The starting design was a 63-residue minibinder made of two helices, set against a DNA-directed RNA polymerase from Methanococcus maripaludis, of which the sequence here may be a single domain. All structures and effects on binding were computed, and none was measured.

Target: MGDGKCGKHEYSNINQQKVDLMIKELNEHGISVSGNNPWTIDPKQYGIKLQATWDQGSSKLYIIVTDKSFLVPCSKIWEKIDPLMKHIEGLSENEMK

Starting design: SKKERNKKLRKIARKIIKEADKIIEEAKRKAAESGKISDTTDITIIEAEIDKIAAIIILAVAS

Predicted structure:
Amino acid sequence: MGDGKCGKHEYSNINQQKVDLMIKELNEHGISVSGNNPWTIDPKQYGIKLQATWDQGSSKLYIIVTDKSFLVPCSKIWEKIDPLMKHIEGLSENEMK
Amino acid sequence: SKKERNKKLRKIARKIIKEADKIIEEAKRKAAESGKISDTTDITIIEAEIDKIAAIIILAVAS
């Protein structure tokens, strides 16, 4: 699981329900999510690929950037992903459904 | 209510996805017309893809 091109970001309180819903919804909208922990997240456009690794025992999800265009700063990627994942960390199972 | 909040979030998220798809499609069409993919086109597509990913995840949690 190295650190990828932009380092590794860690998110807590990510349970199985959160993982399953994110994978299902991404695939339904044309964002390829393949593998079985770790997962490769591929929007099918050149210029960005992500990998997610989930540690069920600690409920931690780790995201790395495995590929990106050299033109895109890492900060541009994380400024979108971090706030979203921080929100998801705070959701209870009742809020998810 | 929670149900109404989620309905509003899903509507917003679907709008973001649709706008991102339009941006990506237009950028690809312009690149095809010029025969070149510019640095600006690459950045535009990647930013739209990241916005789309975020909006899709909002749909997942607001379902």

The binder's second helix supplied most of the interface. Its beginning lay against target loops carrying Tyr46, Leu71 and Val72, its middle paired acidic side chains with target Lys76 and Lys80, and its later turns covered a hydrophobic surface that included target Met22, Leu26, Leu84 and Ile88. The first helix reached target Gln45 and Glu95. Each round was compared with the incumbent, the best design up to that point.

## Round 1: I56K

Binder Ile56, in the second helix, rested against target Glu25, Leu26, His29 and Ile31. With lysine in its place, predicted binding was weaker, and the starting design stayed. The variant could not be placed reliably on the target. Although Glu25 offered an opposite charge, a flexible lysine was probably a poor substitute for the compact packing of isoleucine.

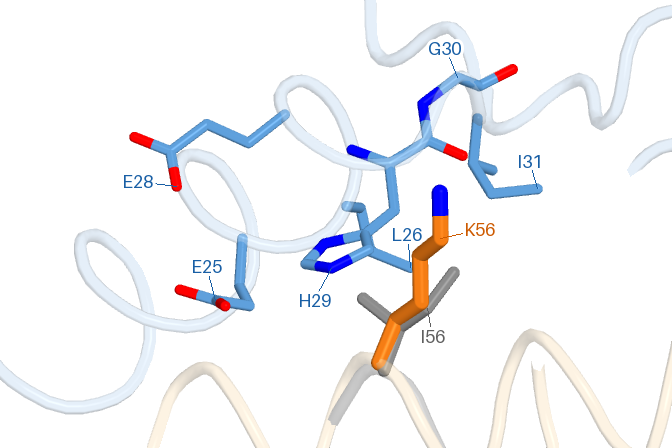
I56K laid onto the earlier pose near target Glu25, Leu26, His29 and Ile31, with the old side chain gray, the new one orange and target residues blue. The close-ups each come from a single predicted structure, whose polar contacts are dashed; a bond that most other predictions lack is treated as absent in the text.

## Round 2: E47F

This mutation put an aromatic ring in place of binder Glu47, which formed a salt bridge from the second helix to target Lys76. The variant was expected to be a weaker binder and was dropped. Its binding geometry was uncertain, but phenylalanine cannot form that salt bridge and may have found no packing to compensate.

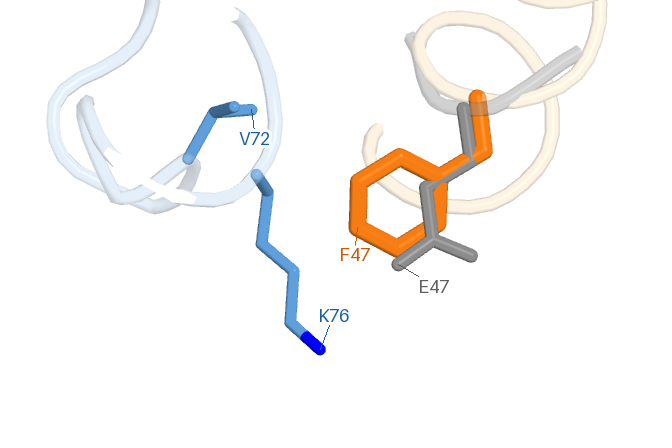
E47F beside target Val72 and Lys76.

## Round 3: I56L

Binder Ile56 was exchanged for its isomer leucine, at the patch formed by target Glu25, Leu26, His29 and Ile31. Predicted binding weakened, so isoleucine remained. No dependable model of the complex emerged. Because the two residues match in size and are similarly hydrophobic, the result suggests that the position of the branch mattered here.

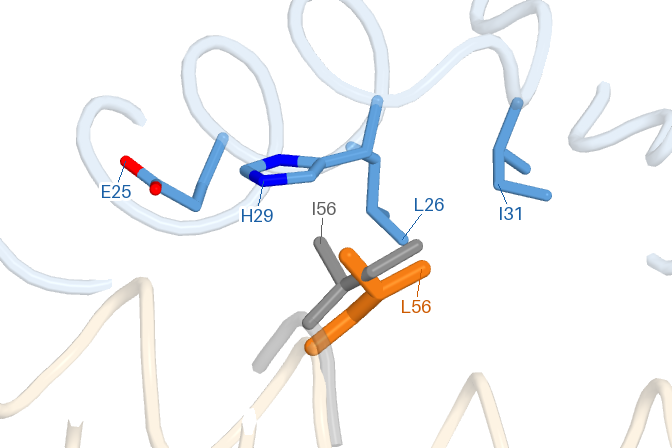
I56L overlaid on the earlier pose, with target Glu25, Leu26, His29 and Ile31.

## Round 4: I56Q

Glutamine, polar but uncharged, replaced binder Ile56 where it met target Glu25, Leu26, His29 and Ile31. The result was expected to be a weaker binder, and the incumbent was unchanged. The position of this variant on the target was also unresolved. Taken with lysine and leucine, it pointed to a preference for both the shape and the nonpolar surface of isoleucine.

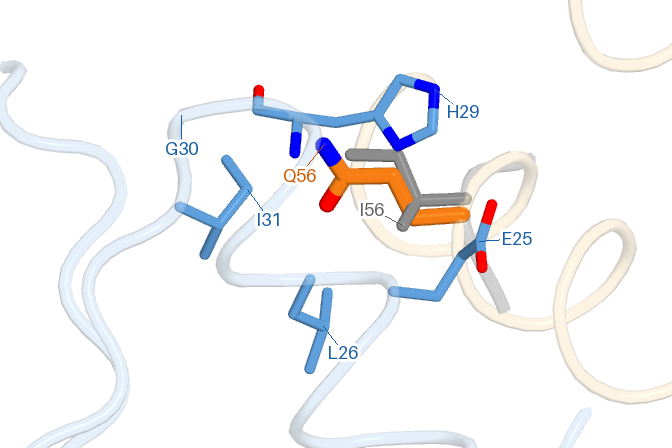
I56Q superimposed on the earlier pose, near target Glu25, Leu26, His29 and Ile31.

## Round 5: S63D

The binder's last residue, Ser63, lay just beyond the second helix and only grazed target Met96 and Lys97. Changing it to aspartate made predicted binding weaker, and serine was kept. There was no trustworthy arrangement to inspect. One possibility is that extra negative charge at the chain's end was unfavorable near target Glu95, despite the nearby lysine.

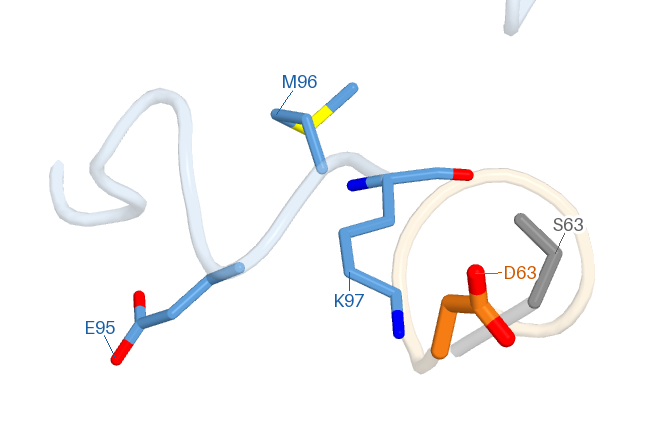
S63D with target Glu95, Met96 and Lys97.

## Round 6: I50Q

Midway along the second helix, binder Ile50 nestled against target Ile48, Ile77 and Lys80. The glutamine variant was expected to be a weaker binder and was set aside. It settled into no clear binding mode. An amide among these aliphatic groups would probably give up its hydrogen bonds to water without finding replacements.

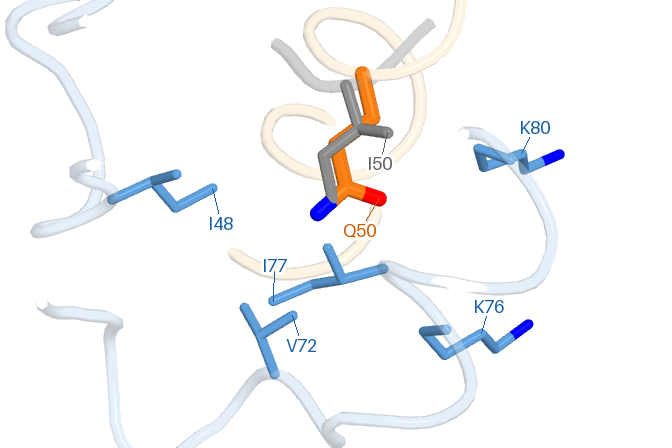
I50Q among target Ile48, Val72, Lys76, Ile77 and Lys80.

## Round 7: K28S

Binder Lys28, which reached from the first helix to hydrogen-bond with target Gln45, was shortened to serine. Predicted binding was about the same, and the starting design remained the incumbent. Serine scarcely reached Gln45, while binder Ile24 now leaned against that residue. The hydrogen bond may have been worth little, or the new packing may have offset its loss.

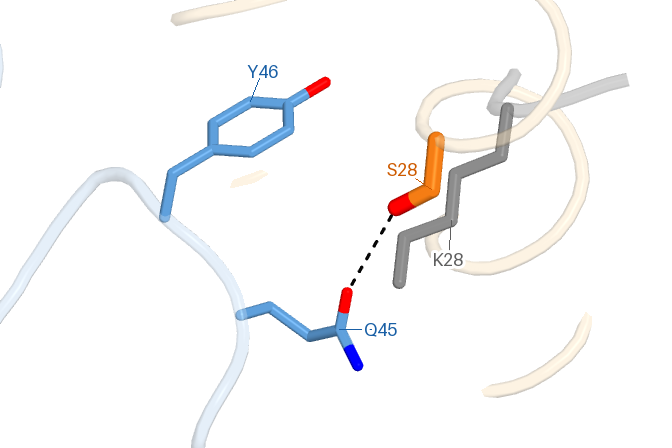
K28S near target Gln45 and Tyr46.

## Round 8: I57M

Methionine replaced binder Ile57, a second-helix residue lying against target Met22, Leu26, Leu84 and Ile88. Predicted binding was stronger, and I57M became the incumbent.

Met57 kept the contacts with target Met22 and Leu26 and met Met85 in place of Leu84 and Ile88. Binder Ile17 also came against target His29. The longer reach need not have been the cause. Isoleucine is beta-branched, meaning that it forks next to the backbone, and removing that bulk may have eased the fit or favored the helix.

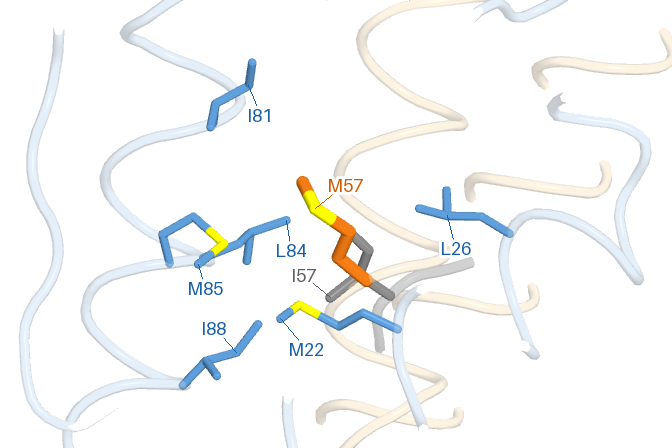
I57M among target Met22, Leu26, Leu84, Met85 and Ile88.

## Round 9: I53F

One turn earlier in the same helix, binder Ile53 touched target Ile31. With phenylalanine there, the design was expected to be a much weaker binder, and the I57M incumbent stood. The variant had no reliable placement. The rigid ring was plausibly too large for the space and kept the helix from seating.

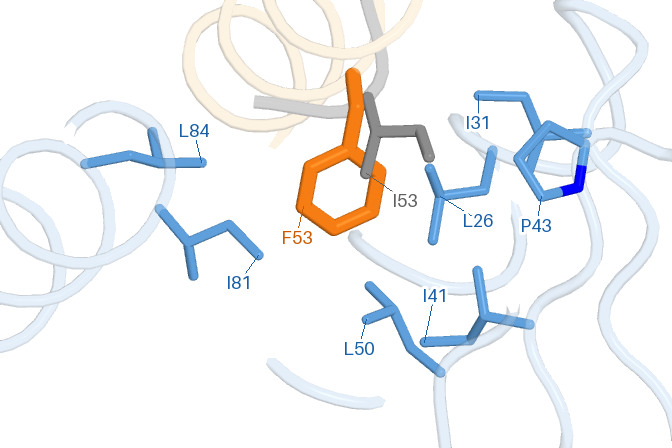
I53F with target Leu26, Ile31, Ile41, Pro43 and Leu50.

## Round 10: A62L

Binder Ala62, at the end of the second helix, had no consistent contact with the target. Enlarging it to leucine made predicted binding much stronger, and I57M/A62L was carried forward.

Leu62 lay against target Leu91. Elsewhere, binder Asn6 and Lys28 gained hydrogen bonds to target Glu95 and Gln45, respectively, and binder Ile50 reached target Ile81. Leucine probably covered hydrophobic surface that alanine was too short to reach, and the distant changes suggest that the whole binder settled more closely.

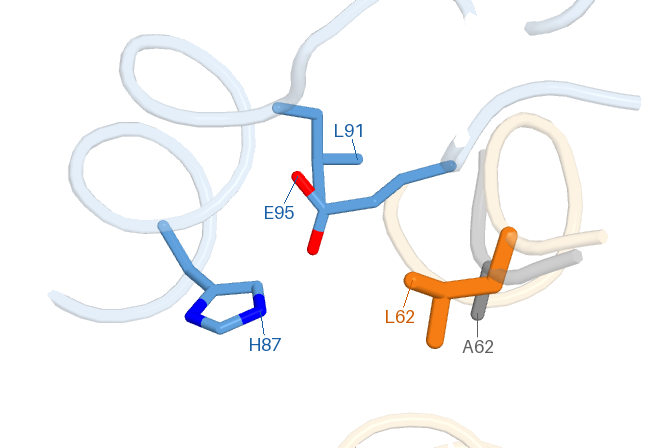
A62L beside target His87, Leu91 and Glu95.

## Round 11: S63W

Tryptophan was substituted for the binder's terminal Ser63. In the incumbent, this serine touched target Met96 and hydrogen-bonded to the backbone of target Glu95 through both its own backbone and its side chain. Predicted binding was weaker, and the mutation was not retained.

Trp63 preserved the bond between backbones and the Met96 contact but lost the side-chain bond. Binder Asn6 gained a hydrogen bond to target His87, apparently without making up the difference. A small, neutral hydroxyl seemed to suit this end better than either a large ring or the earlier aspartate.

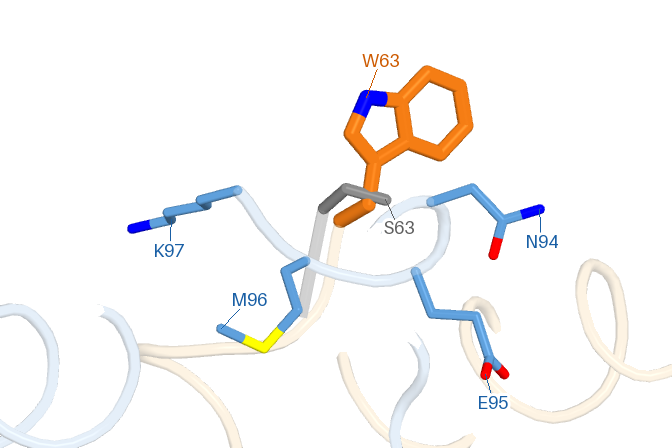
S63W with target Asn94, Glu95, Met96 and Lys97.

## Round 12: I58L

Binder Ile58, in the second helix, contacted target Leu84, His87 and Ile88. The leucine variant was expected to be a stronger binder, making I57M/I58L/A62L the incumbent.

Leu58 stayed against target Leu84 and Ile88 but left His87. Binder Ile53 gained contact with target Ile41, and binder Val61 with target Met22. Meanwhile, binder Ile17 parted from target His29, and the hydrogen bonds from binder Lys28 and Asp42 to target Gln45 and Tyr46 disappeared. Leucine's shape and greater helix propensity may have let the hydrophobic face sit better, at the expense of peripheral interactions.

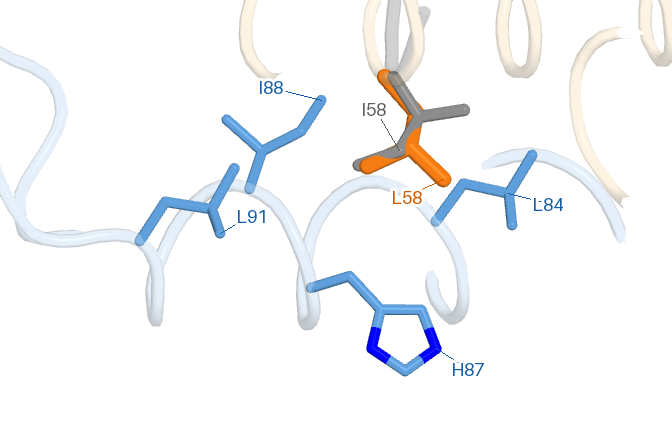
I58L alongside target Leu84, His87, Ile88 and Leu91.

## Round 13: I53L

Leucine was tried at binder Ile53, by now enclosed by target Leu26, Ile31, Ile41, Pro43 and Leu50. Predicted binding came out weaker, and the incumbent held.

Leu53 retained only target Ile31 and Leu50. Binder Ile46 and Glu49 lost their contacts with target Ile48 and Pro43, and binder Val61 shifted from target Met22 to Leu21 and Ile88, although binder Lys28 regained its bond to target Gln45. Together with the phenylalanine result, this suggested a pocket closely matched to isoleucine.

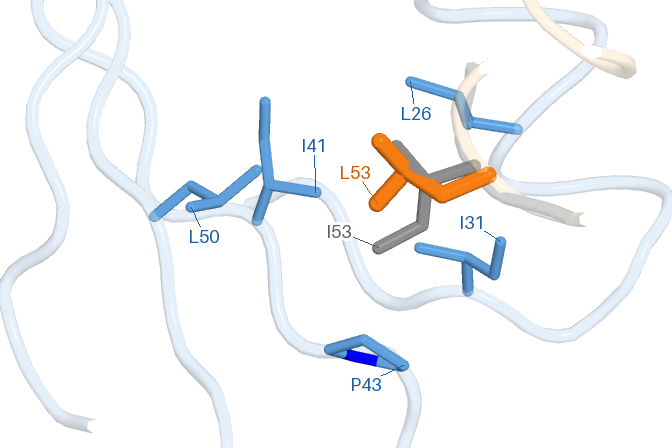
I53L among target Leu26, Ile31, Ile41, Pro43 and Leu50.

## Round 14: M57A

Binder Met57, which lay against target Met22, Leu26 and Met85, was trimmed to alanine. The variant was expected to bind about as well, and methionine stayed in the incumbent.

Ala57 touched only target Met22, so the reduced packing had little apparent cost. This supported the inference that the earlier gain came from removing isoleucine. Methionine and alanine differ greatly in size, but both favor helices and neither is beta-branched.

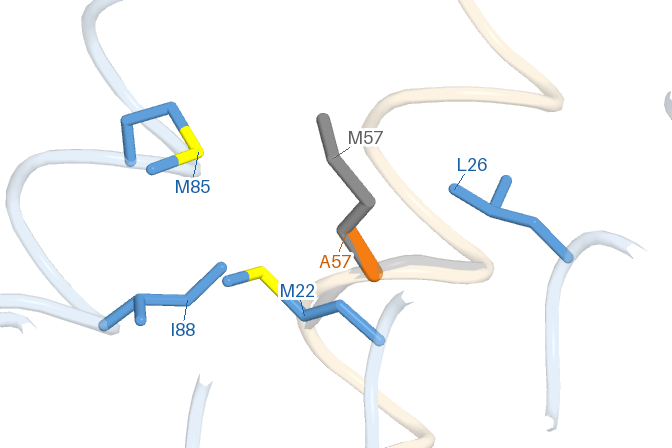
M57A with target Met22, Leu26, Met85 and Ile88.

## Round 15: D42I

Near the start of the second helix, binder Asp42 had lost its hydrogen bond to target Tyr46 and now only brushed that residue. Replacing it with isoleucine gave stronger predicted binding, and D42I/I57M/I58L/A62L took over as the incumbent.

Ile42 rested on target Leu71, and binder Ile45 gained contact with target Tyr46. A nonpolar side chain probably suited these aromatic and aliphatic loop residues better than a carboxylate left without a bonding partner on the target.

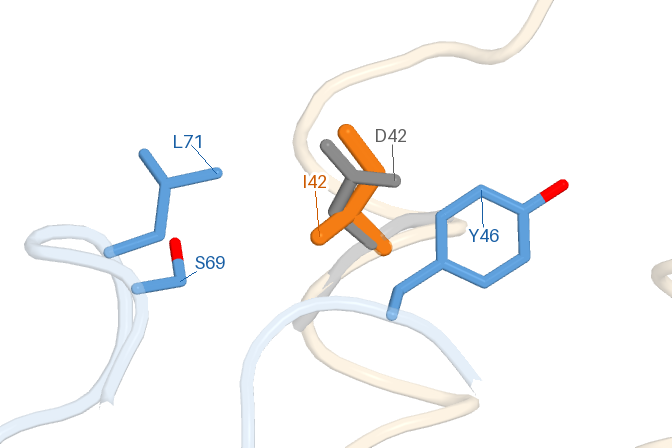
D42I near target Tyr46, Ser69 and Leu71.

## Round 16: D51L

Binder Asp51, in the middle of the second helix, lay along target Lys80 and formed a salt bridge with it. Mutation to leucine left predicted binding essentially unchanged, so aspartate was kept.

Leu51 still lay against Lys80, without the charge pairing. Binder Lys28 and Glu49 gained hydrogen bonds to target Gln45, and binder Ala60 took over from Val61 in touching target Met22. These adjustments may have compensated, or the salt bridge may have contributed little.

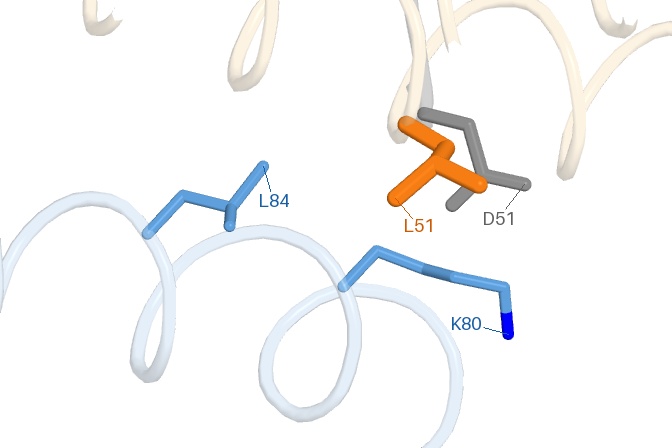
D51L beside target Lys80 and Leu84.

## Round 17: D51A

Alanine was put in place of binder Asp51, removing the carboxylate that paired with target Lys80. Predicted binding was again about the same, and the incumbent remained.

Ala51 made only glancing contact with Lys80. Binder Leu58 gained contact with target Leu84, while binder Glu47 drew away from target Lys80 and binder Val61 from target Met22 and Met96. Since both leucine and alanine were tolerated, the salt bridge was probably dispensable, as charge pairs exposed to water often are.

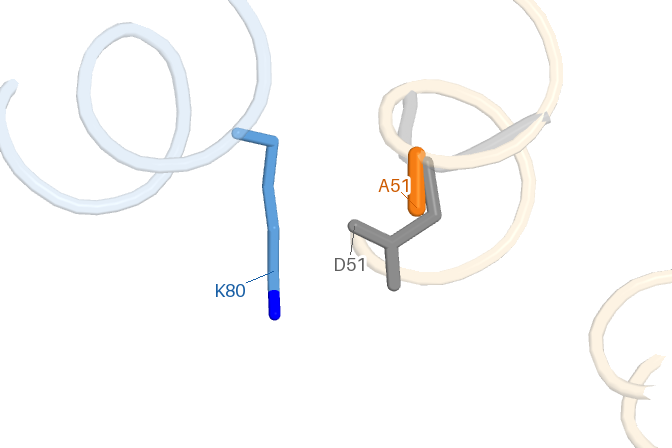
D51A next to target Lys80.

## The best design

The best design overall was D42I/I57M/I58L/A62L, which was expected to be a much stronger binder than the start.

Final design: SKKERNKKLRKIARKIIKEADKIIEEAKRKAAESGKISDTTIITIIEAEIDKIAAIMLLAVLS

Its interface was modelled with confidence. The second helix ran from the target loops at Tyr46 and Leu71, across the pocket around Leu26 and Ile31, to target Leu91 and Met96. From the binder's first helix, Arg5 formed a salt bridge and Asn6 a hydrogen bond with target Glu95, while Leu9 lay against target His87. Binder Ile37, in the connecting loop, touched target Tyr46.

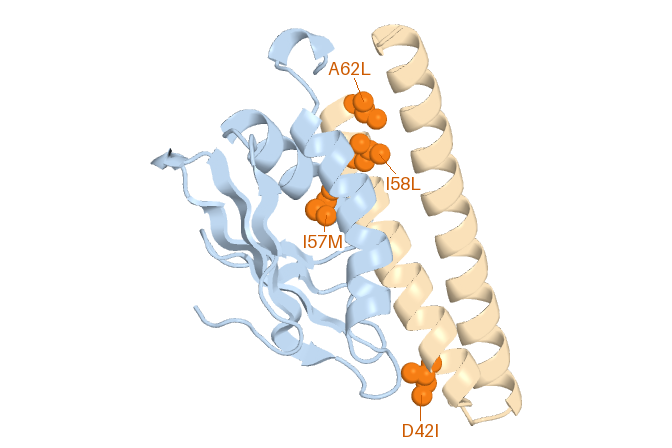
The whole final complex, with the target pale blue, the binder pale orange and the side chains changed by D42I/I57M/I58L/A62L as orange spheres.

## What this target wants from a binder

The predictions favored a long helix with an aliphatic face, centered on binder Ile50, Ile53 and Ile56. Position 50 appeared to need a nonpolar side chain against target Ile48, Ile77 and Ile81. Position 53, in the pocket around target Ile31, and position 56, beside target Leu26 and His29, preferred isoleucine even to leucine.

They also favored extending that face at both ends. Leucine at binder position 62, against target Leu91, gave the largest predicted gain, and isoleucine at 42, against target Leu71, helped too. Binder positions 57 and 58 did better without beta branching, with methionine or alanine at 57 and leucine at 58. Among the binder's polar residues, Glu47 and Ser63 were preferred to the replacements tried, whereas Lys28 and Asp51 could be changed with little predicted effect.

The predictions argued most strongly against phenylalanine at binder position 53. They also disfavored glutamine at 50 or 56, lysine at 56, phenylalanine at 47, and aspartate or tryptophan at 63. They did not treat isoleucine and leucine as interchangeable, since the swap that helped at 58 hurt at 53 and 56.